# Designing a nanobody against a bacterial KTSC domain-containing protein

Target, a KTSC domain-containing protein from bacteria: MHLYANSRNSGVISYNIGTDYIVVRFNTGGTYTYSYRKAGIDHVERMKDLAQKGKGLNTYISRFVKDLYD

Starting nanobody, numbered sequentially along its chain: QVQLVESGGALVQPGGSLRLSCAASGFTFGINSMRWYRQAPGKEREWVAGIHFAKNVTSYEDSVKGRFTISRDDARNTVYLQMNSLKPEDTAVYYCAAYTLGRGPWGPLLEYWGQGTQVTVSS

All structures and effects on binding described here came from computed models of the complex, not from measurements.

## CDR1 and CDR3 around the target's Asp42

The first candidate put arginine in place of both Asn32 in CDR1 and Tyr99 in CDR3, and leucine in place of Pro108, also in CDR3. Predicted binding was far weaker than for the starting design, which remained the parent. Asn32 had hydrogen-bonded to the target's Asp42, while Tyr99 and Pro108 had only grazed the target's Asp42 and Phe64, respectively. The edited nanobody could not be placed reliably, so no single edit could be blamed.

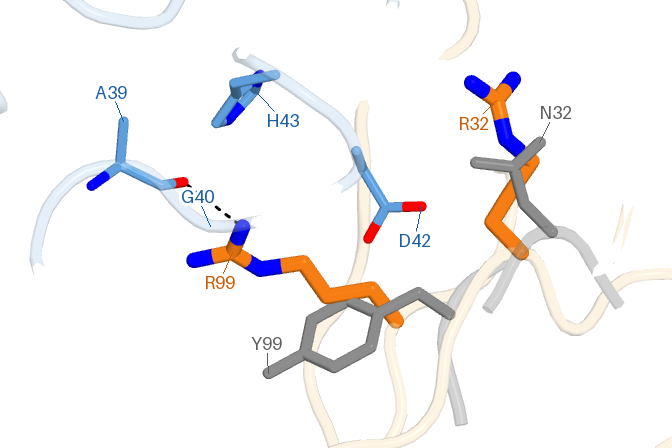
Arginine in place of Tyr99 and Asn32 near the target's Asp42 and His43, with old side chains in gray, new ones in orange and target residues in blue. Dashes in these pictures mark polar contacts in a single prediction; the text follows the consensus of the predictions, so the two can differ.

Serine in place of Asn32 came next, with two CDR3 edits: phenylalanine in place of Leu101 and serine in place of Glu111. This candidate came out ahead in the prediction and became the parent. Ser32 kept the hydrogen bond to the target's Asp42, and the binder's Ser33 gained a backbone hydrogen bond to that residue. Where Leu101 had only brushed the target's Arg46, the broader phenylalanine lay against both Arg46 and Asp42. Position 111 made no lasting contact in either form. Fuller packing was a plausible cause, although no edit was isolated.

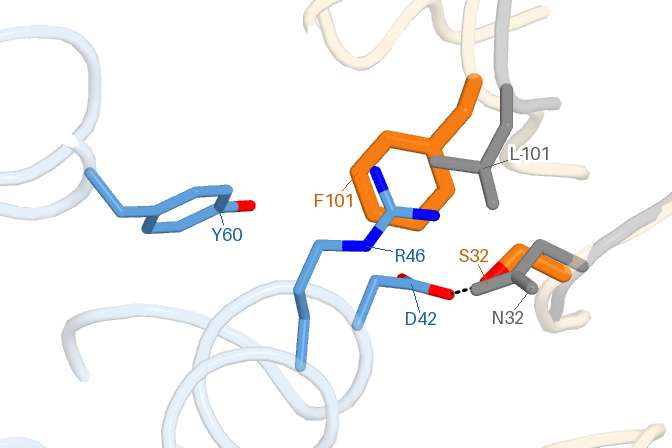
Phenylalanine in place of Leu101 and serine in place of Asn32, with the target's Asp42, Arg46 and Tyr60.

Tyrosine in place of Arg35, in CDR1, made predicted binding far weaker. The arginine had formed a salt bridge with the target's Asp42, and with tyrosine no dependable binding arrangement emerged. Losing the charge probably mattered, and a rigid ring may also have been hard to fit.

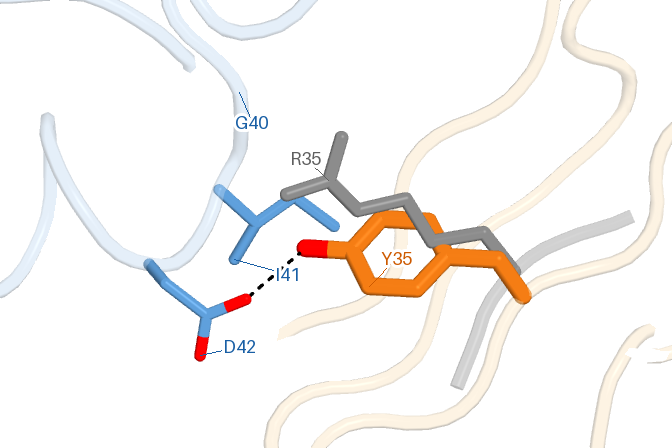
Tyrosine in place of Arg35, beside the target's Gly40, Ile41 and Asp42.

## CDR2 and CDR1 along the target's Tyr36 to Asp49

One candidate combined threonine in place of Lys55 and leucine in place of Ser59, both in CDR2, with isoleucine in place of Phe101. It fell far behind the parent in the prediction. Lys55 had formed salt bridges with the target's Glu45 and Asp49, besides lying against Glu45 and hydrogen-bonding to its backbone. Ser59 had rested on the target's Tyr36, and Phe101 on its Asp42 and Arg46. A short, neutral threonine could not replace those salt bridges, but with three edits and no trustworthy model of the complex, the cause stayed open.

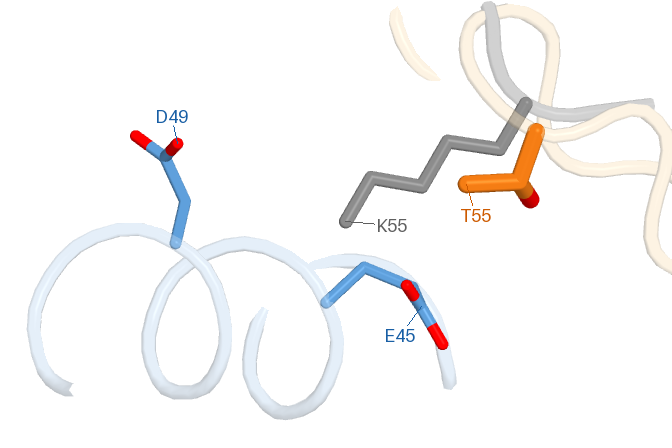
Threonine in place of Lys55, with the target's Glu45 and Asp49.

With leucine in place of Ser33, in CDR1, predicted binding was far weaker. Serine's hydrogen bonds to the target's Asp42 disappeared, and the nanobody sat differently, with the leucine against the target's Glu45. The original arrangement seemed to need a small, polar side chain here.

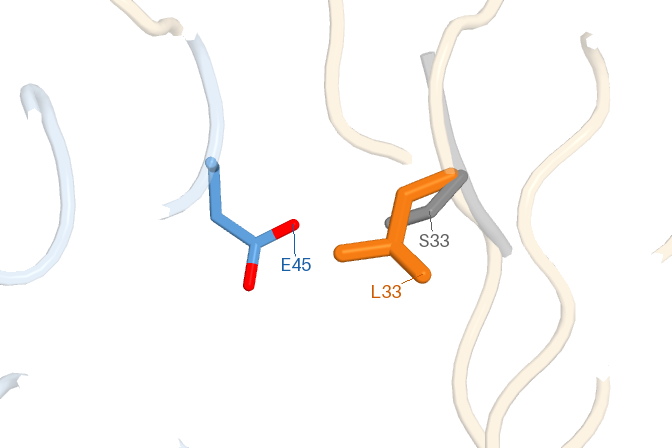
Leucine in place of Ser33 near the target's Glu45, with the old binder laid onto the new pose.

Isoleucine in place of Val57, in CDR2, strengthened predicted binding, and this candidate became the parent. Valine had leaned on the target's Tyr36, whereas isoleucine met the target's Ile41 and Glu45. Its extra carbon probably helped it reach the nonpolar surface offered by Ile41 and the stem of the glutamate. The gain came even though the binder's Trp106 lost contact with the target's Gly56.

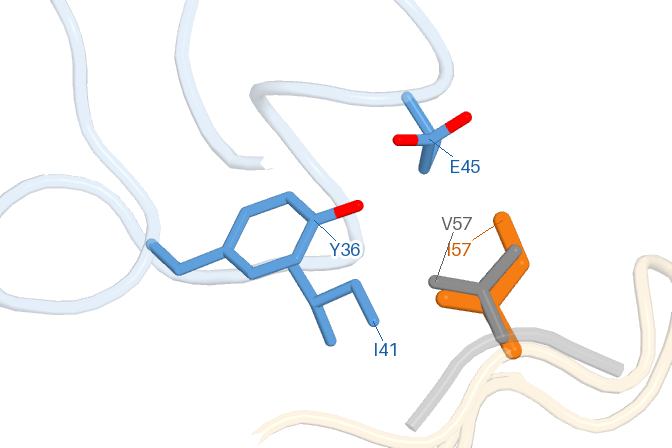
Isoleucine in place of Val57, among the target's Tyr36, Ile41 and Glu45.

## The middle of CDR3

Valine in place of Pro105 left predicted binding about the same, so the parent was kept. Both residues only skimmed the target's Arg46. The binder's Trp106 picked up a contact with the target's Leu50, to no evident benefit.

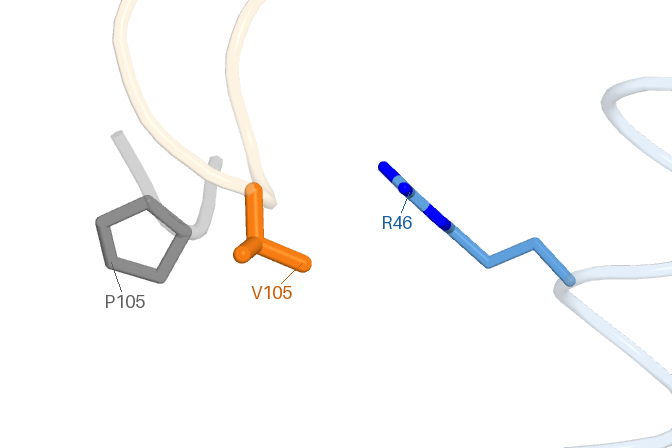
Valine in place of Pro105, near the target's Arg46.

A candidate with phenylalanine in place of Trp106 came out level in the prediction and was not carried forward. Tryptophan had spread across the target's Thr59, Tyr60, Arg63 and Phe64, while the smaller ring held only Arg63. This patch apparently contributed less than its size suggested.

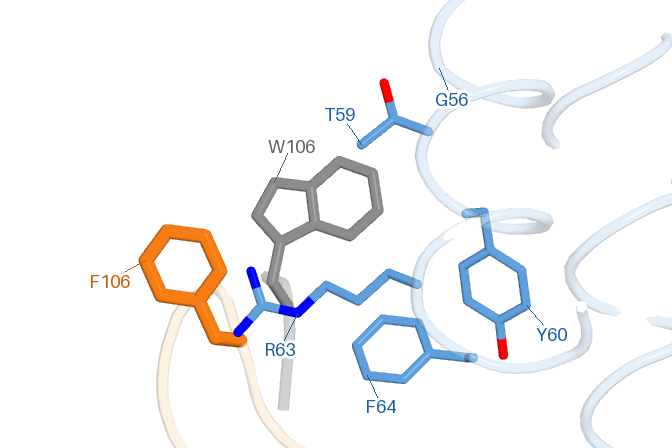
Phenylalanine in place of Trp106, with the target's Thr59, Tyr60, Arg63 and Phe64.

Serine in place of Gly107 made no appreciable difference to predicted binding, and the parent stood. Either residue made only glancing contact with the target's Phe64, so the added hydroxyl seemed to find no partner on the target.

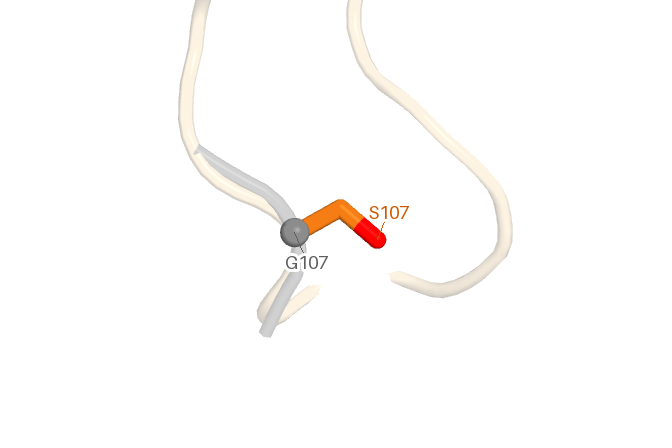
Serine in place of Gly107, with no target residue close enough to be drawn.

The three edits were then combined: valine in place of Pro105, phenylalanine in place of Trp106 and serine in place of Gly107. Predicted binding again matched that of the parent, which was retained. Val105 now made a backbone hydrogen bond to the target's Arg46 and rested against Arg46 and Leu50. Phe106 covered the target's Gly56, Thr59, Tyr60 and Phe64, and Ser107 grazed its Arg46 and Phe64. The loop appeared able to settle in several roughly equivalent ways.

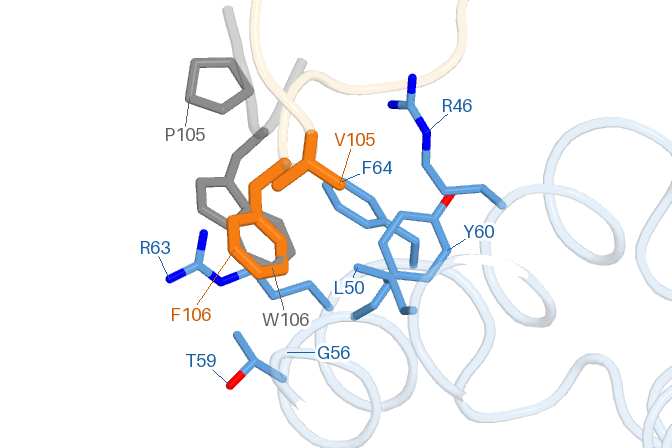
Phenylalanine in place of Trp106 and valine in place of Pro105, with target residues including Arg46, Leu50, Tyr60 and Phe64.

## The loops over the target's Ile41 to Arg46

Tyrosine in place of His52, in CDR2, was tried with methionine in place of Phe101 and valine in place of Pro105. The candidate came out behind in the prediction. Tyr52 kept histidine's contacts with the target's Ile41 and Glu45 and added Asp42, and Val105 settled against the target's Arg46. However, Met101 retained Arg46 without Asp42, and the binder's Lys55 no longer lay against the target's Glu45. These losses may have outweighed the additions.

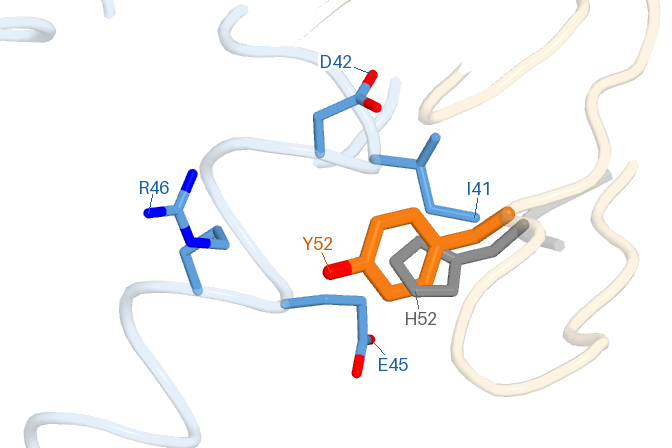
Tyrosine in place of His52, with the target's Ile41, Asp42, Glu45 and Arg46.

Tryptophan in place of Ser33 gave far weaker predicted binding. Serine had hydrogen-bonded to the target's Asp42, whereas the tryptophan variant found no reliable placement. As with leucine, a bulky side chain probably crowded a close polar contact.

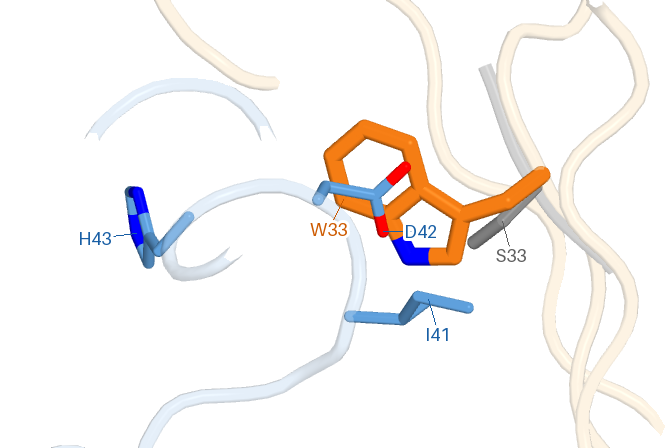
Tryptophan in place of Ser33, laid onto the parent's pose beside the target's Ile41, Asp42 and His43.

Another candidate carried serine in place of Phe29, in CDR1, with valine in place of Pro105 and serine in place of Gly107. It roughly tied with the parent in the prediction and was set aside. Position 29 had no consistent contact before or after, and position 107 still only brushed the target's Phe64. Val105 reached the target's Arg46, Leu50 and Tyr60, while the binder's Trp106 traded the target's Phe64 for Gly56. Extra contact from this stretch of CDR3 again brought no net gain.

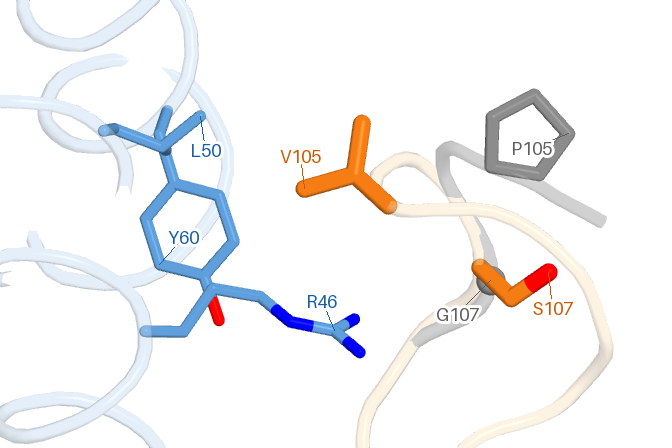
Valine in place of Pro105 and serine in place of Gly107, with the target's Arg46, Leu50 and Tyr60.

Isoleucine in place of Ser32, aspartate in place of Arg35 and serine in place of Pro105 together left predicted binding far weaker. In the parent, Ser32 had hydrogen-bonded to the target's Asp42, Arg35 had paired with that aspartate and rested on the target's Gly40, and Pro105 had grazed its Arg46. No credible complex emerged after the edits. Repulsion between the new aspartate and Asp42 was a likely contributor, though it was not tested alone.

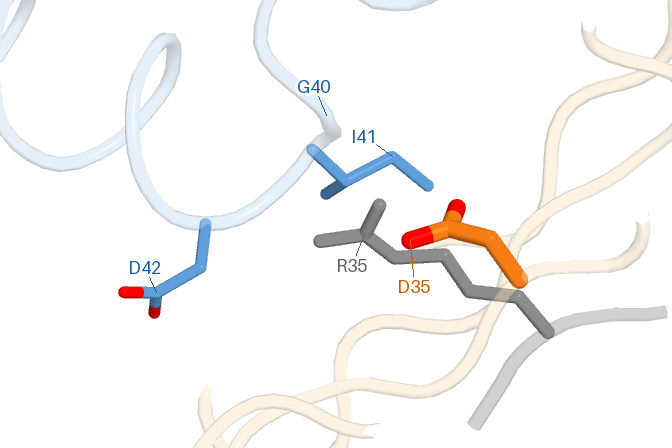
Aspartate in place of Arg35, with the target's Gly40, Ile41 and Asp42.

Lysine in place of Tyr99 came out behind in the prediction. It made fuller contact with the target's Asp42 than tyrosine had, but formed no salt bridge. Meanwhile the binder's Ser59 lost the target's Tyr36, and its Trp106 exchanged the target's Phe64 for Gly56. A positive charge near Asp42 was evidently not enough, perhaps because its geometry did not allow pairing.

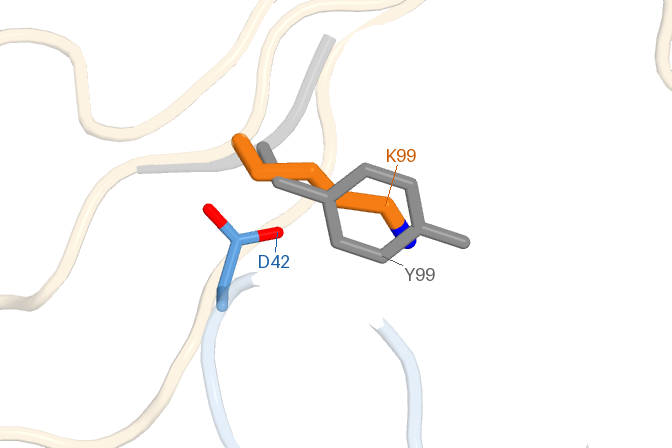
Lysine in place of Tyr99, next to the target's Asp42.

With methionine in place of Arg35, predicted binding was weaker. Methionine lay against the target's Ile41, but the salt bridge to Asp42 and the contact with Gly40 were gone, as was the backbone hydrogen bond between the binder's Ser33 and Asp42. The setback was smaller than with tyrosine, suggesting that a flexible chain fitted the space but could not stand in for the charge.

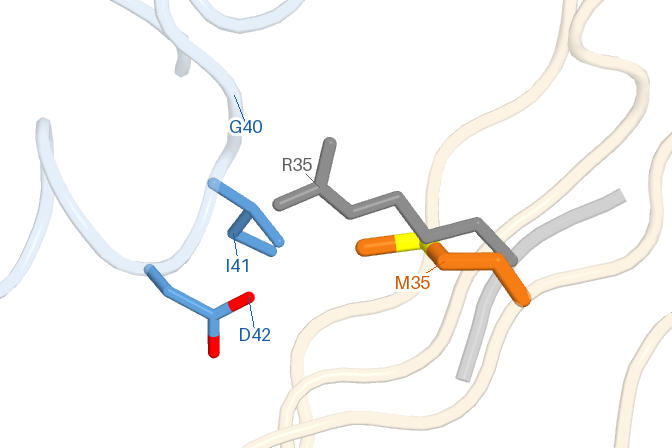
Methionine in place of Arg35, beside the target's Gly40, Ile41 and Asp42.

Glycine in place of Ser32 left predicted binding essentially unchanged, and serine was kept. The hydrogen bond to the target's Asp42 gave way to a faint touch, so this particular bond seemed dispensable.

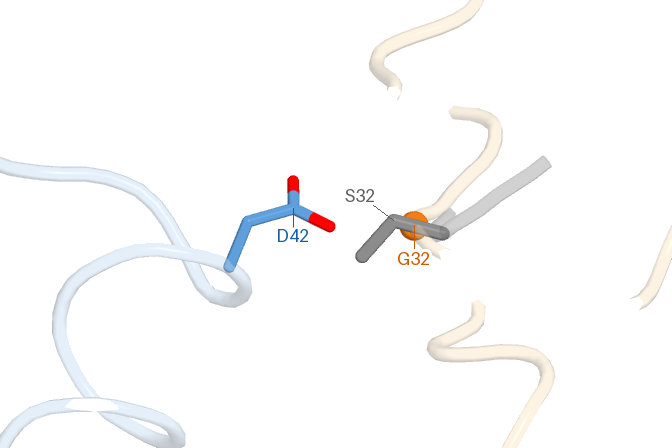
Glycine in place of Ser32, near the target's Asp42.

Tyrosine in place of His52 returned, this time with leucine in place of both Phe101 and Ser111. The candidate landed far behind in the prediction. Tyr52 again added the target's Asp42 to its contacts, Leu101 only skimmed the target's Arg46, and position 111 still had no regular partner. The binder's Tyr99 gained contact with Asp42, while its Pro105 made a backbone hydrogen bond to Arg46 and its Trp106 leaned on that arginine. Against this, the binder's Ser33 lost its backbone hydrogen bond to Asp42, and its Ser59 and Trp106 lost the target's Tyr36 and Phe64, respectively. Both candidates with Tyr52 also lacked Phe101, so those effects could not be separated.

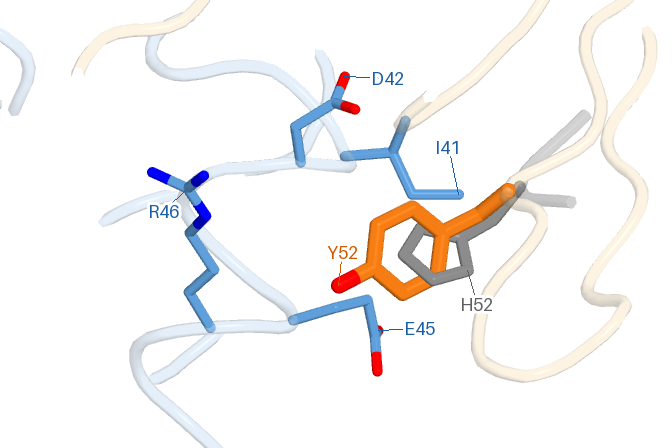
Tyrosine in place of His52, among the target's Ile41, Asp42, Glu45 and Arg46.

## CDR3 against the target's Thr59 to Phe64

Serine in place of Trp106 came out about even with the parent in the prediction and was not adopted. Broad contact with the target's Thr59, Tyr60, Arg63 and Phe64 shrank to light touches on Arg63 and Phe64. Together with the phenylalanine result, this suggested that the large ring added little to predicted binding.

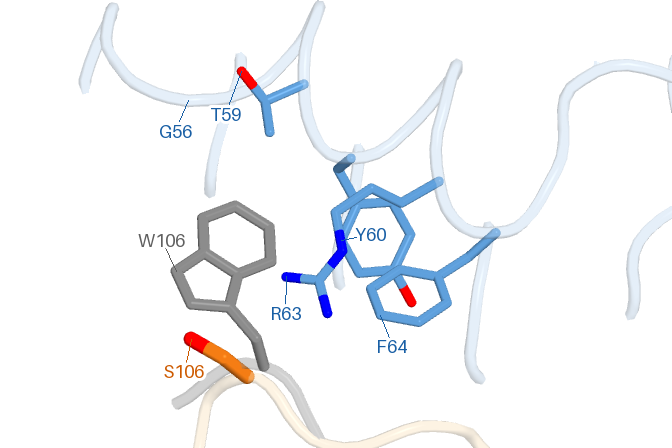
Serine in place of Trp106, with the target's Thr59, Tyr60, Arg63 and Phe64.

## The whole interface

The best design carried serine in place of Asn32, isoleucine in place of Val57, phenylalanine in place of Leu101 and serine in place of Glu111. Its predicted binding was far stronger than that of the starting nanobody, and its interface was modelled with moderate confidence.

Its sequence: QVQLVESGGALVQPGGSLRLSCAASGFTFGISSMRWYRQAPGKEREWVAGIHFAKNITSYEDSVKGRFTISRDDARNTVYLQMNSLKPEDTAVYYCAAYTFGRGPWGPLLSYWGQGTQVTVSS

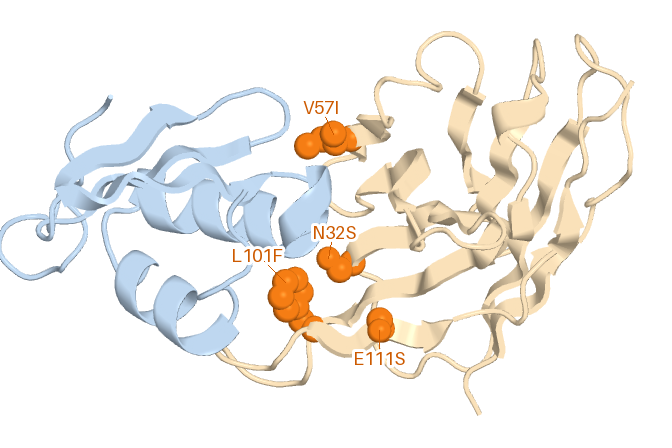
The whole final complex, with the target in pale blue, the binder in pale orange and side chains that differ from the start as orange spheres.

The predictions favored a binder built around the target's acidic helical face, especially Asp42. That residue was best met by a small hydrogen-bonding serine at binder position 33 and a salt-bridging arginine at 35. Isoleucine at 57 suited the target's neighboring Ile41 and Glu45. The favored design also had phenylalanine at 101 over the target's Asp42 and Arg46, histidine at 52 against its Ile41 and Glu45, and lysine at 55 paired with its Glu45 and Asp49, although these positions were edited only in combinations.

The predictions disfavored bulk at binder position 33, loss of the arginine at 35 and lysine at 99. They were largely indifferent to glycine at 32 and to the single edits at 105 to 107, where more contact did not mean stronger predicted binding.